# Fitting a minibinder to a VOC domain protein

The surface this binder covers has two main parts: a pair of aromatic residues leading into a helical turn, and a long loop with a leucine and a proline side by side. It belongs to a VOC domain-containing protein from a Dehalococcoidia bacterium. Nothing here is measured in a lab; the structures and outcomes are all computed.

Target: MAARRSAERGLRGTSMRDAGVYRTRIDFRAAPLALGDESEEVPLFSRIDHVGVVAYSIEEANAILGDALGLVIDEPRSKWPEGSYFAPEQTYNFFFNVGEGETQVEVLVPAKDATSGTARFLEKRGPGLHHICYACTDVHVEAERLVAAGLSEIALPRTADGRRTVAFFRPQGNAGILTELVPLRSR

Starting binder, 68 residues: MSEKLSKEELVDLLKEYAKEFSKDFRKILERWIEKGDLENIKQFVLQSVKFAPDNPKVRRMKIWLEQQ

The predicted pose of the binder on its target:
């Protein structure tokens, strides 16, 4: 009988995976859901790609994330100093590095007069945590698993052959967490 | 060889492409069309080319983008 345990958390350019604590079973030992079945499990997620926070301004967010916490802004990805504009949500986005790892904190600043879901989030709840994004080796496969688990997917365009390149899942039925899936970034 | 996409053809493509998105975004896109917000439409098309380059509607909207 062979037991395999993933105990490694890798942050360099190679994907490392952690077993999530919120699998469908409660077990005092962190055992996998099914052992001895012929099916091979594809890795769920490689890492958190970013955590999104919404803010009124980059100046306010940088006072905390940059000045107080010491995170370093990713100037190219942020298109500093203006922010990287994302039209579907009408936000200027800024990315902060966390140490030498690949995970970032994304700051979303709604444009003036924005009417998007992100703008409404800021209006109703104020600044704060907005979403978690997981990096996947295969977004389409992982998204199908989450749909089968009952999570509510937000409609987005597919490729010509029907595959996803990104996925979002609503907070409802997902422990109140807006969840994003993206491809694992390659060097 | 040069192709042109009329304003009416672009609007039809945008409305058809928007059906692949949630209702919330469709409302935003409809406002951009109604107000003639070319800046936001250009950014949306440019970002669509990045995220879904082989979508047939996006490929046609890319022709319009190249005319700008």

The binder's first helix and following loop lie along the target's A155 to P157. Its second helix reaches P88, Q90, S116 and R120, and its third crosses Y85 to P88. Each trial alters the current lead, initially this starting design, and is compared with it.

## Trial 1

Q: What does Q43E, in the binder's third helix, do?

A: The design comes out far behind in the prediction. Q43 rests against the target's Y85, but with glutamate the model cannot place the binder reliably. The side chains are similar in size, so the likely problem is a negative charge against an aromatic ring. The lead is unchanged.

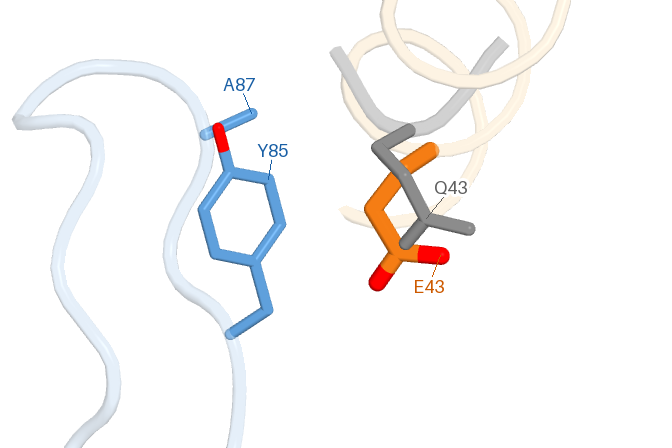
Q43E near the target's Y85 and A87, with the old side chain gray, the new one orange and target residues blue. Only one of the repeated predictions is pictured each time, with dashes for its possible hydrogen bonds; the description keeps to bonds found in a majority of the models.

## Trial 2

Q: How do K7Y and E20L, both in the first helix, fare together?

A: Predicted affinity is much lower. K7 has no lasting target contact, whereas E20 lies on the target's P157 and shares a backbone hydrogen bond with its L156. The double swap yields no dependable binding arrangement, and we cannot apportion the blame. Both are dropped.

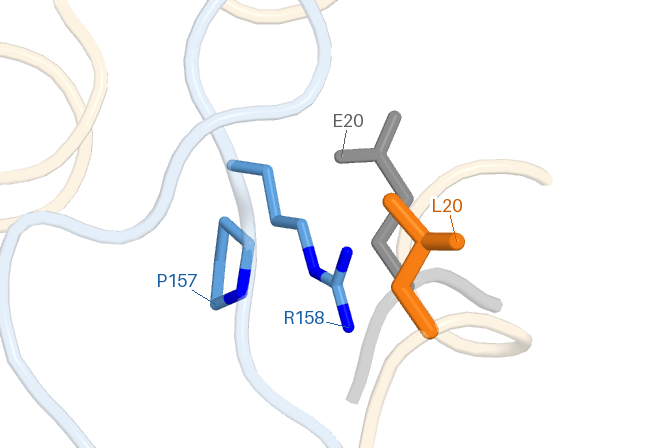
E20L beside the target's P157 and R158.

## Trial 3

Q: And E20K alone?

A: The predicted effect is strongly negative, and the swap is discarded. Again the binder finds no clear position. Lysine could make the same backbone bond, so the side chain seems to matter. Perhaps glutamate's charge suits the neighborhood of the target's R158, although no salt bridge appears.

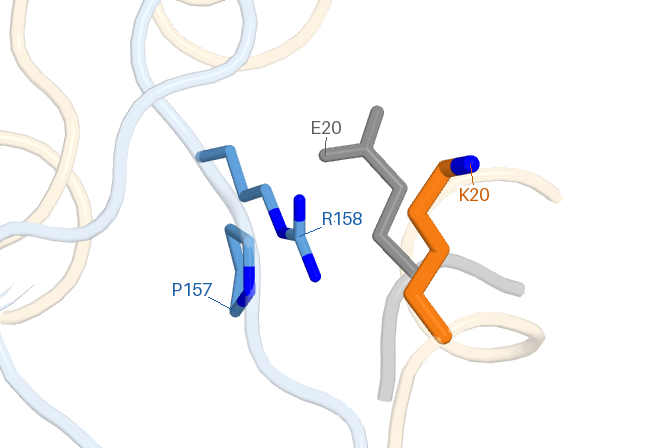
E20K with the target's P157 and R158.

## Trial 4

Q: What follows from F21W, in the loop after the first helix?

A: This swap is predicted to improve binding. Phenylalanine sits on the target's L156 and P157; tryptophan keeps both and also reaches P88. Its larger double ring plausibly bridges the two nonpolar patches. W21 joins the current lead.

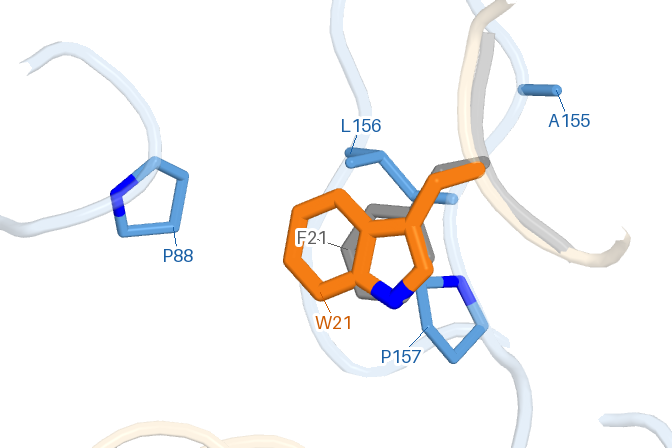
F21W among the target's P88, A155, L156 and P157.

## Trial 5

Q: What about N40P with F51H, both in the third helix?

A: The pair comes out far behind in the prediction. Proline lacks N40's hydrogen bond to the target's Y85, only grazes that residue, and may strain the helix. H51 adds hydrogen bonds to the target's P157 backbone and T165 but gives up F51's contact with L156. The binder's E20 also loses its backbone bond. Either swap could be responsible, and neither is kept.

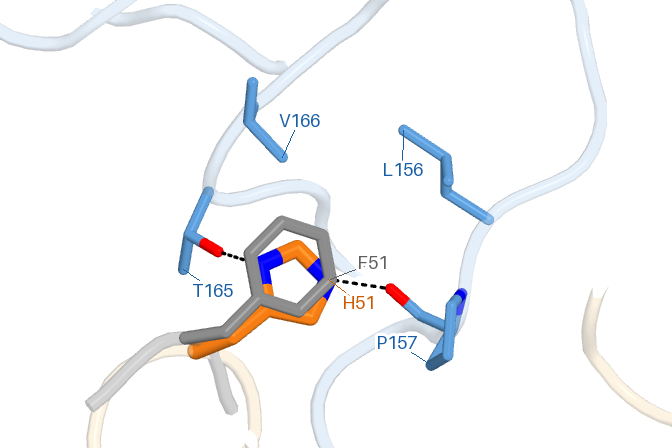
F51H near the target's L156, P157, T165 and V166.

## Trial 6

Q: How does E20F compare with the current lead?

A: Predicted affinity is lower, so E20 stays. The ring still touches the target's P157, but the backbone bond to L156 disappears. So do the bonds from binder S22 to target A155 and from binder N55 to target R158. Replacing glutamate apparently disturbs the alignment along this whole loop.

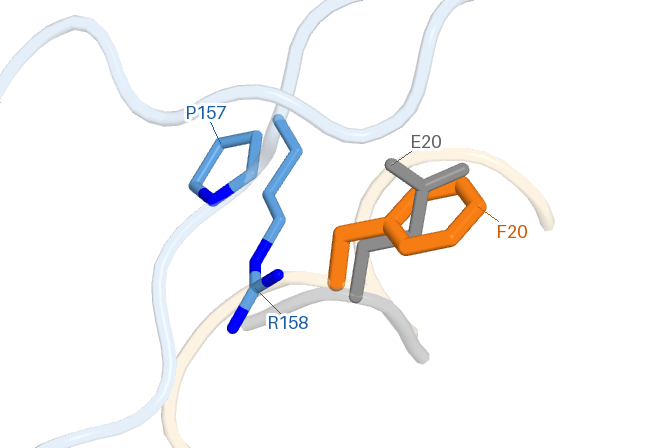
E20F next to the target's P157 and R158.

## Trial 7

Q: What happens with P56Q, in the fourth helix?

A: The predicted effect is neutral. Proline leans on the target's A160, while glutamine finds no regular partner, suggesting that this contact contributes little. The current lead keeps P56.

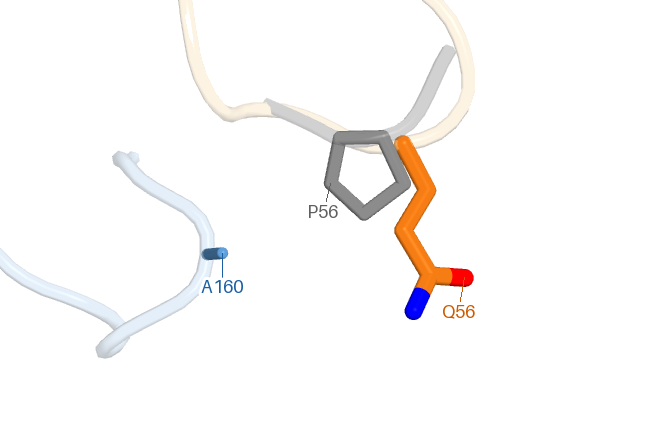
P56Q and the target's A160.

## Trial 8

Q: Where do Q47N, in the third helix, and A52V, in the following loop, leave us?

A: Ahead in the prediction. The shorter N47 retains glutamine's hydrogen bonds to the target's Y85 and A87 backbone and its contact with F86, and adds P88. Where alanine only brushes the target's P157 and R158, valine settles against both and T159. Meanwhile, binder D54 gains a backbone bond to target A160, and binder F51 trades L156 and P157 for F86. A snugger fit may explain the gain, though neither swap can be credited alone. Both enter the current lead.

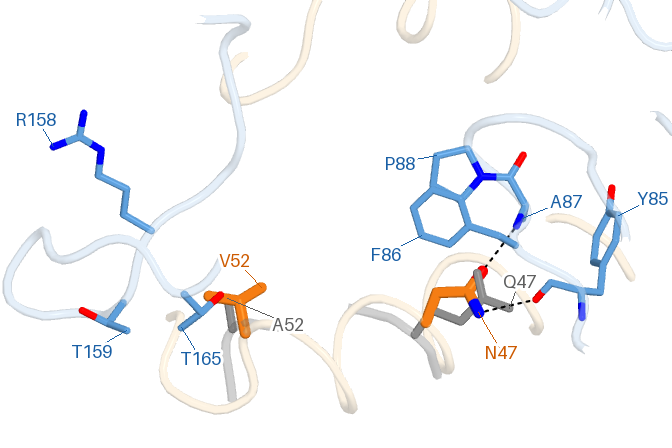
Q47N and A52V with the target's Y85 to P88, R158, T159 and T165.

## Trial 9

Q: What is the effect of R59K, in the fourth helix?

A: Predicted affinity is essentially unchanged. Both side chains are positive, and neither holds a persistent contact with the target. R59 remains.

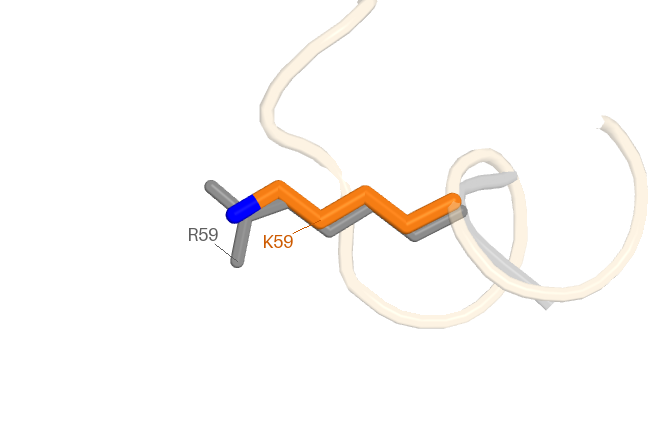
R59K, with no target residue close enough to draw.

## Trial 10

Q: What does the model make of F51M?

A: The predicted effect is positive. Methionine preserves the backbone hydrogen bond to the target's T165 and rests on P157 and V166 instead of F86. A flexible, nonpolar chain may fit between these loop residues more comfortably than a rigid ring. M51 is carried forward.

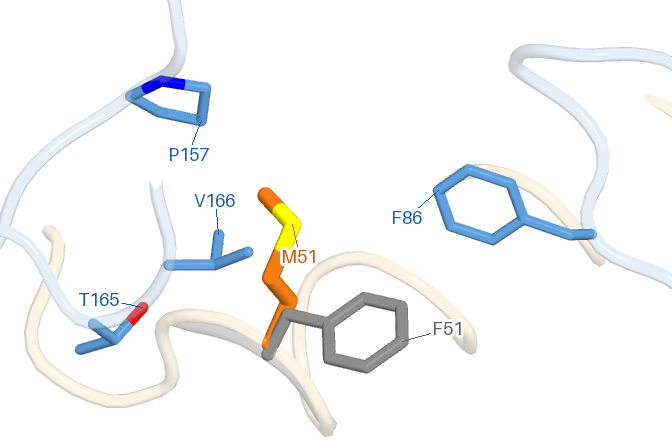
F51M amid the target's F86, P157, T165 and V166.

## Trial 11

Q: How does Q43M fare?

A: It comes out level in the prediction, and Q43 is retained. Methionine lies against the target's Y85 as glutamine does, and a new contact between binder W32 and target Q90 brings no evident benefit. Tolerance of an uncharged replacement supports the idea that charge is the trouble in Q43E.

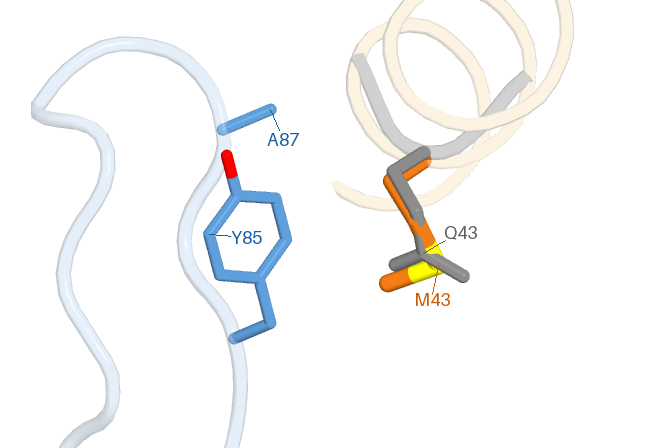
Q43M beside the target's Y85 and A87.

## Trial 12

Q: What comes of W21Y?

A: It is predicted to impair binding. Like the original phenylalanine, tyrosine covers the target's L156 and P157 but misses P88. Binder W32 picks up target Q90, yet the design still falls behind. Both single rings trail tryptophan, which points to the value of reaching P88. W21 stays.

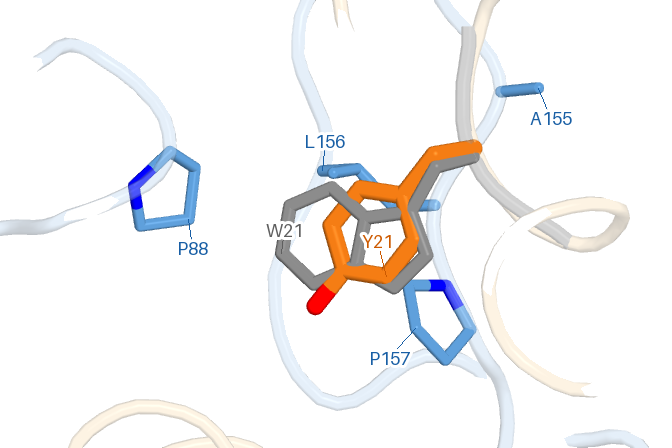
W21Y with the target's P88, A155, L156 and P157.

## Trial 13

Q: What about K50Q, in the third helix?

A: Predicted affinity is about the same, and the swap is not adopted. K50 sits near the target's K79, and glutamine removes that pairing of positive charges without finding a partner. Any repulsion is probably weak, since flexible lysines can turn toward water.

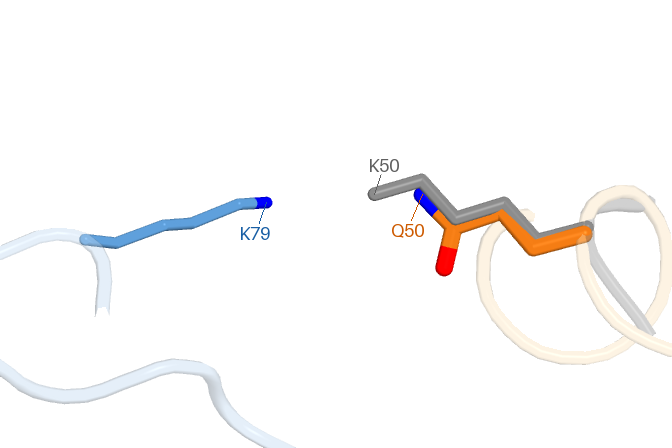
K50Q near the target's K79.

## Trial 14

Q: What does R59G change?

A: The design draws even in the prediction. Arginine at most skims the target's A160, and glycine makes no consistent contact. As with R59K, this position seems peripheral to the interface. The current lead stands.

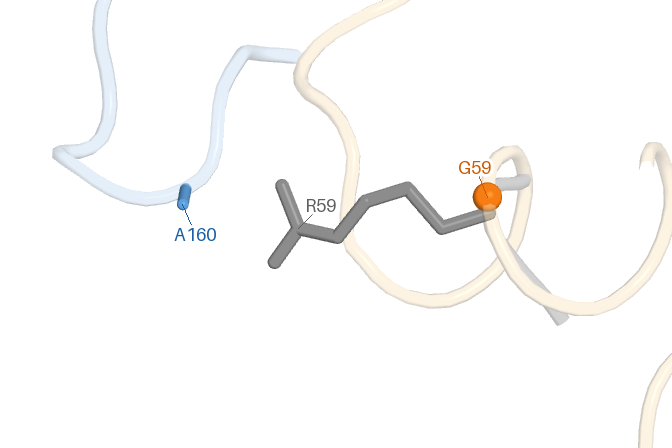
R59G and the target's A160.

## Trial 15

Q: How do D24H, in the second helix, and N47L, in the third, perform together?

A: They are predicted to impair binding. D24's salt bridge to the target's R120 gives way to histidine contacts with S116 and the G117 backbone. Leucine still touches the target's F86 and P88, but its side chain cannot hydrogen bond to the Y85 and A87 backbone. Binder F44 also loses P88, and D54 its bond to A160. Lost polar partnerships are a plausible cause, though the two swaps cannot be separated. Neither is kept.

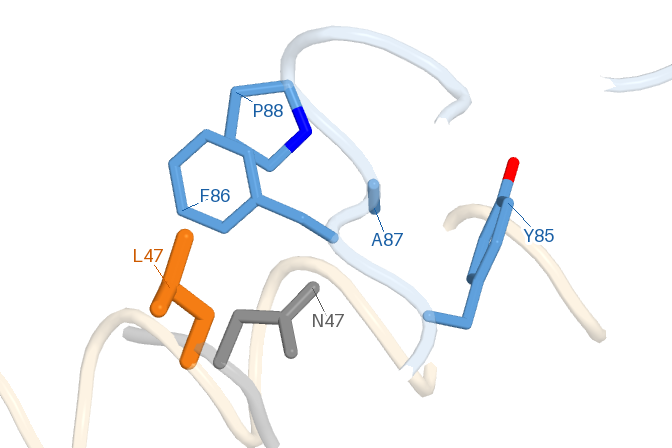
N47L against the target's Y85, F86, A87 and P88.

## What this target wants

The best design carries F21W, Q47N, A52V and F51M. Its predicted affinity is much higher than the starting binder's, and its interface is modelled with confidence.

Final binder: MSEKLSKEELVDLLKEYAKEWSKDFRKILERWIEKGDLENIKQFVLNSVKMVPDNPKVRRMKIWLEQQ

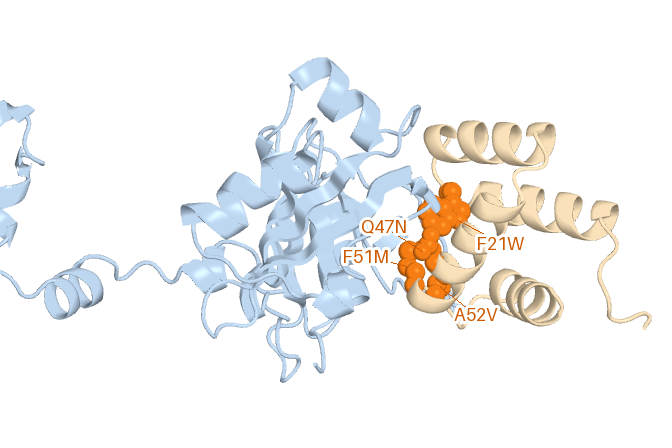
The final complex, with the target pale blue, the binder pale orange and side chains that differ from the start as orange spheres.

The predictions favor nonpolar side chains fitted around the target's P88 and P157. Binder position 21 does best with tryptophan, which spans both prolines. Position 51 prefers flexible methionine, against P157 and V166. Valine at 52, along the long loop, and asparagine at 47, bonded to the Y85 and A87 backbone, are favored as a pair.

They also favor keeping glutamate at 20, where the binder's backbone pairs with the target's L156, and an uncharged side chain at 43, against Y85. D24's salt bridge to R120 and N40's hydrogen bond to Y85 look worth preserving, although each is changed only alongside another swap. Binder positions 50, 56 and 59 tolerate the replacements tried.

On these predictions, avoid a negative charge at 43, lysine or phenylalanine at 20, a smaller ring at 21, and swaps that sacrifice hydrogen bonds to the target's backbone.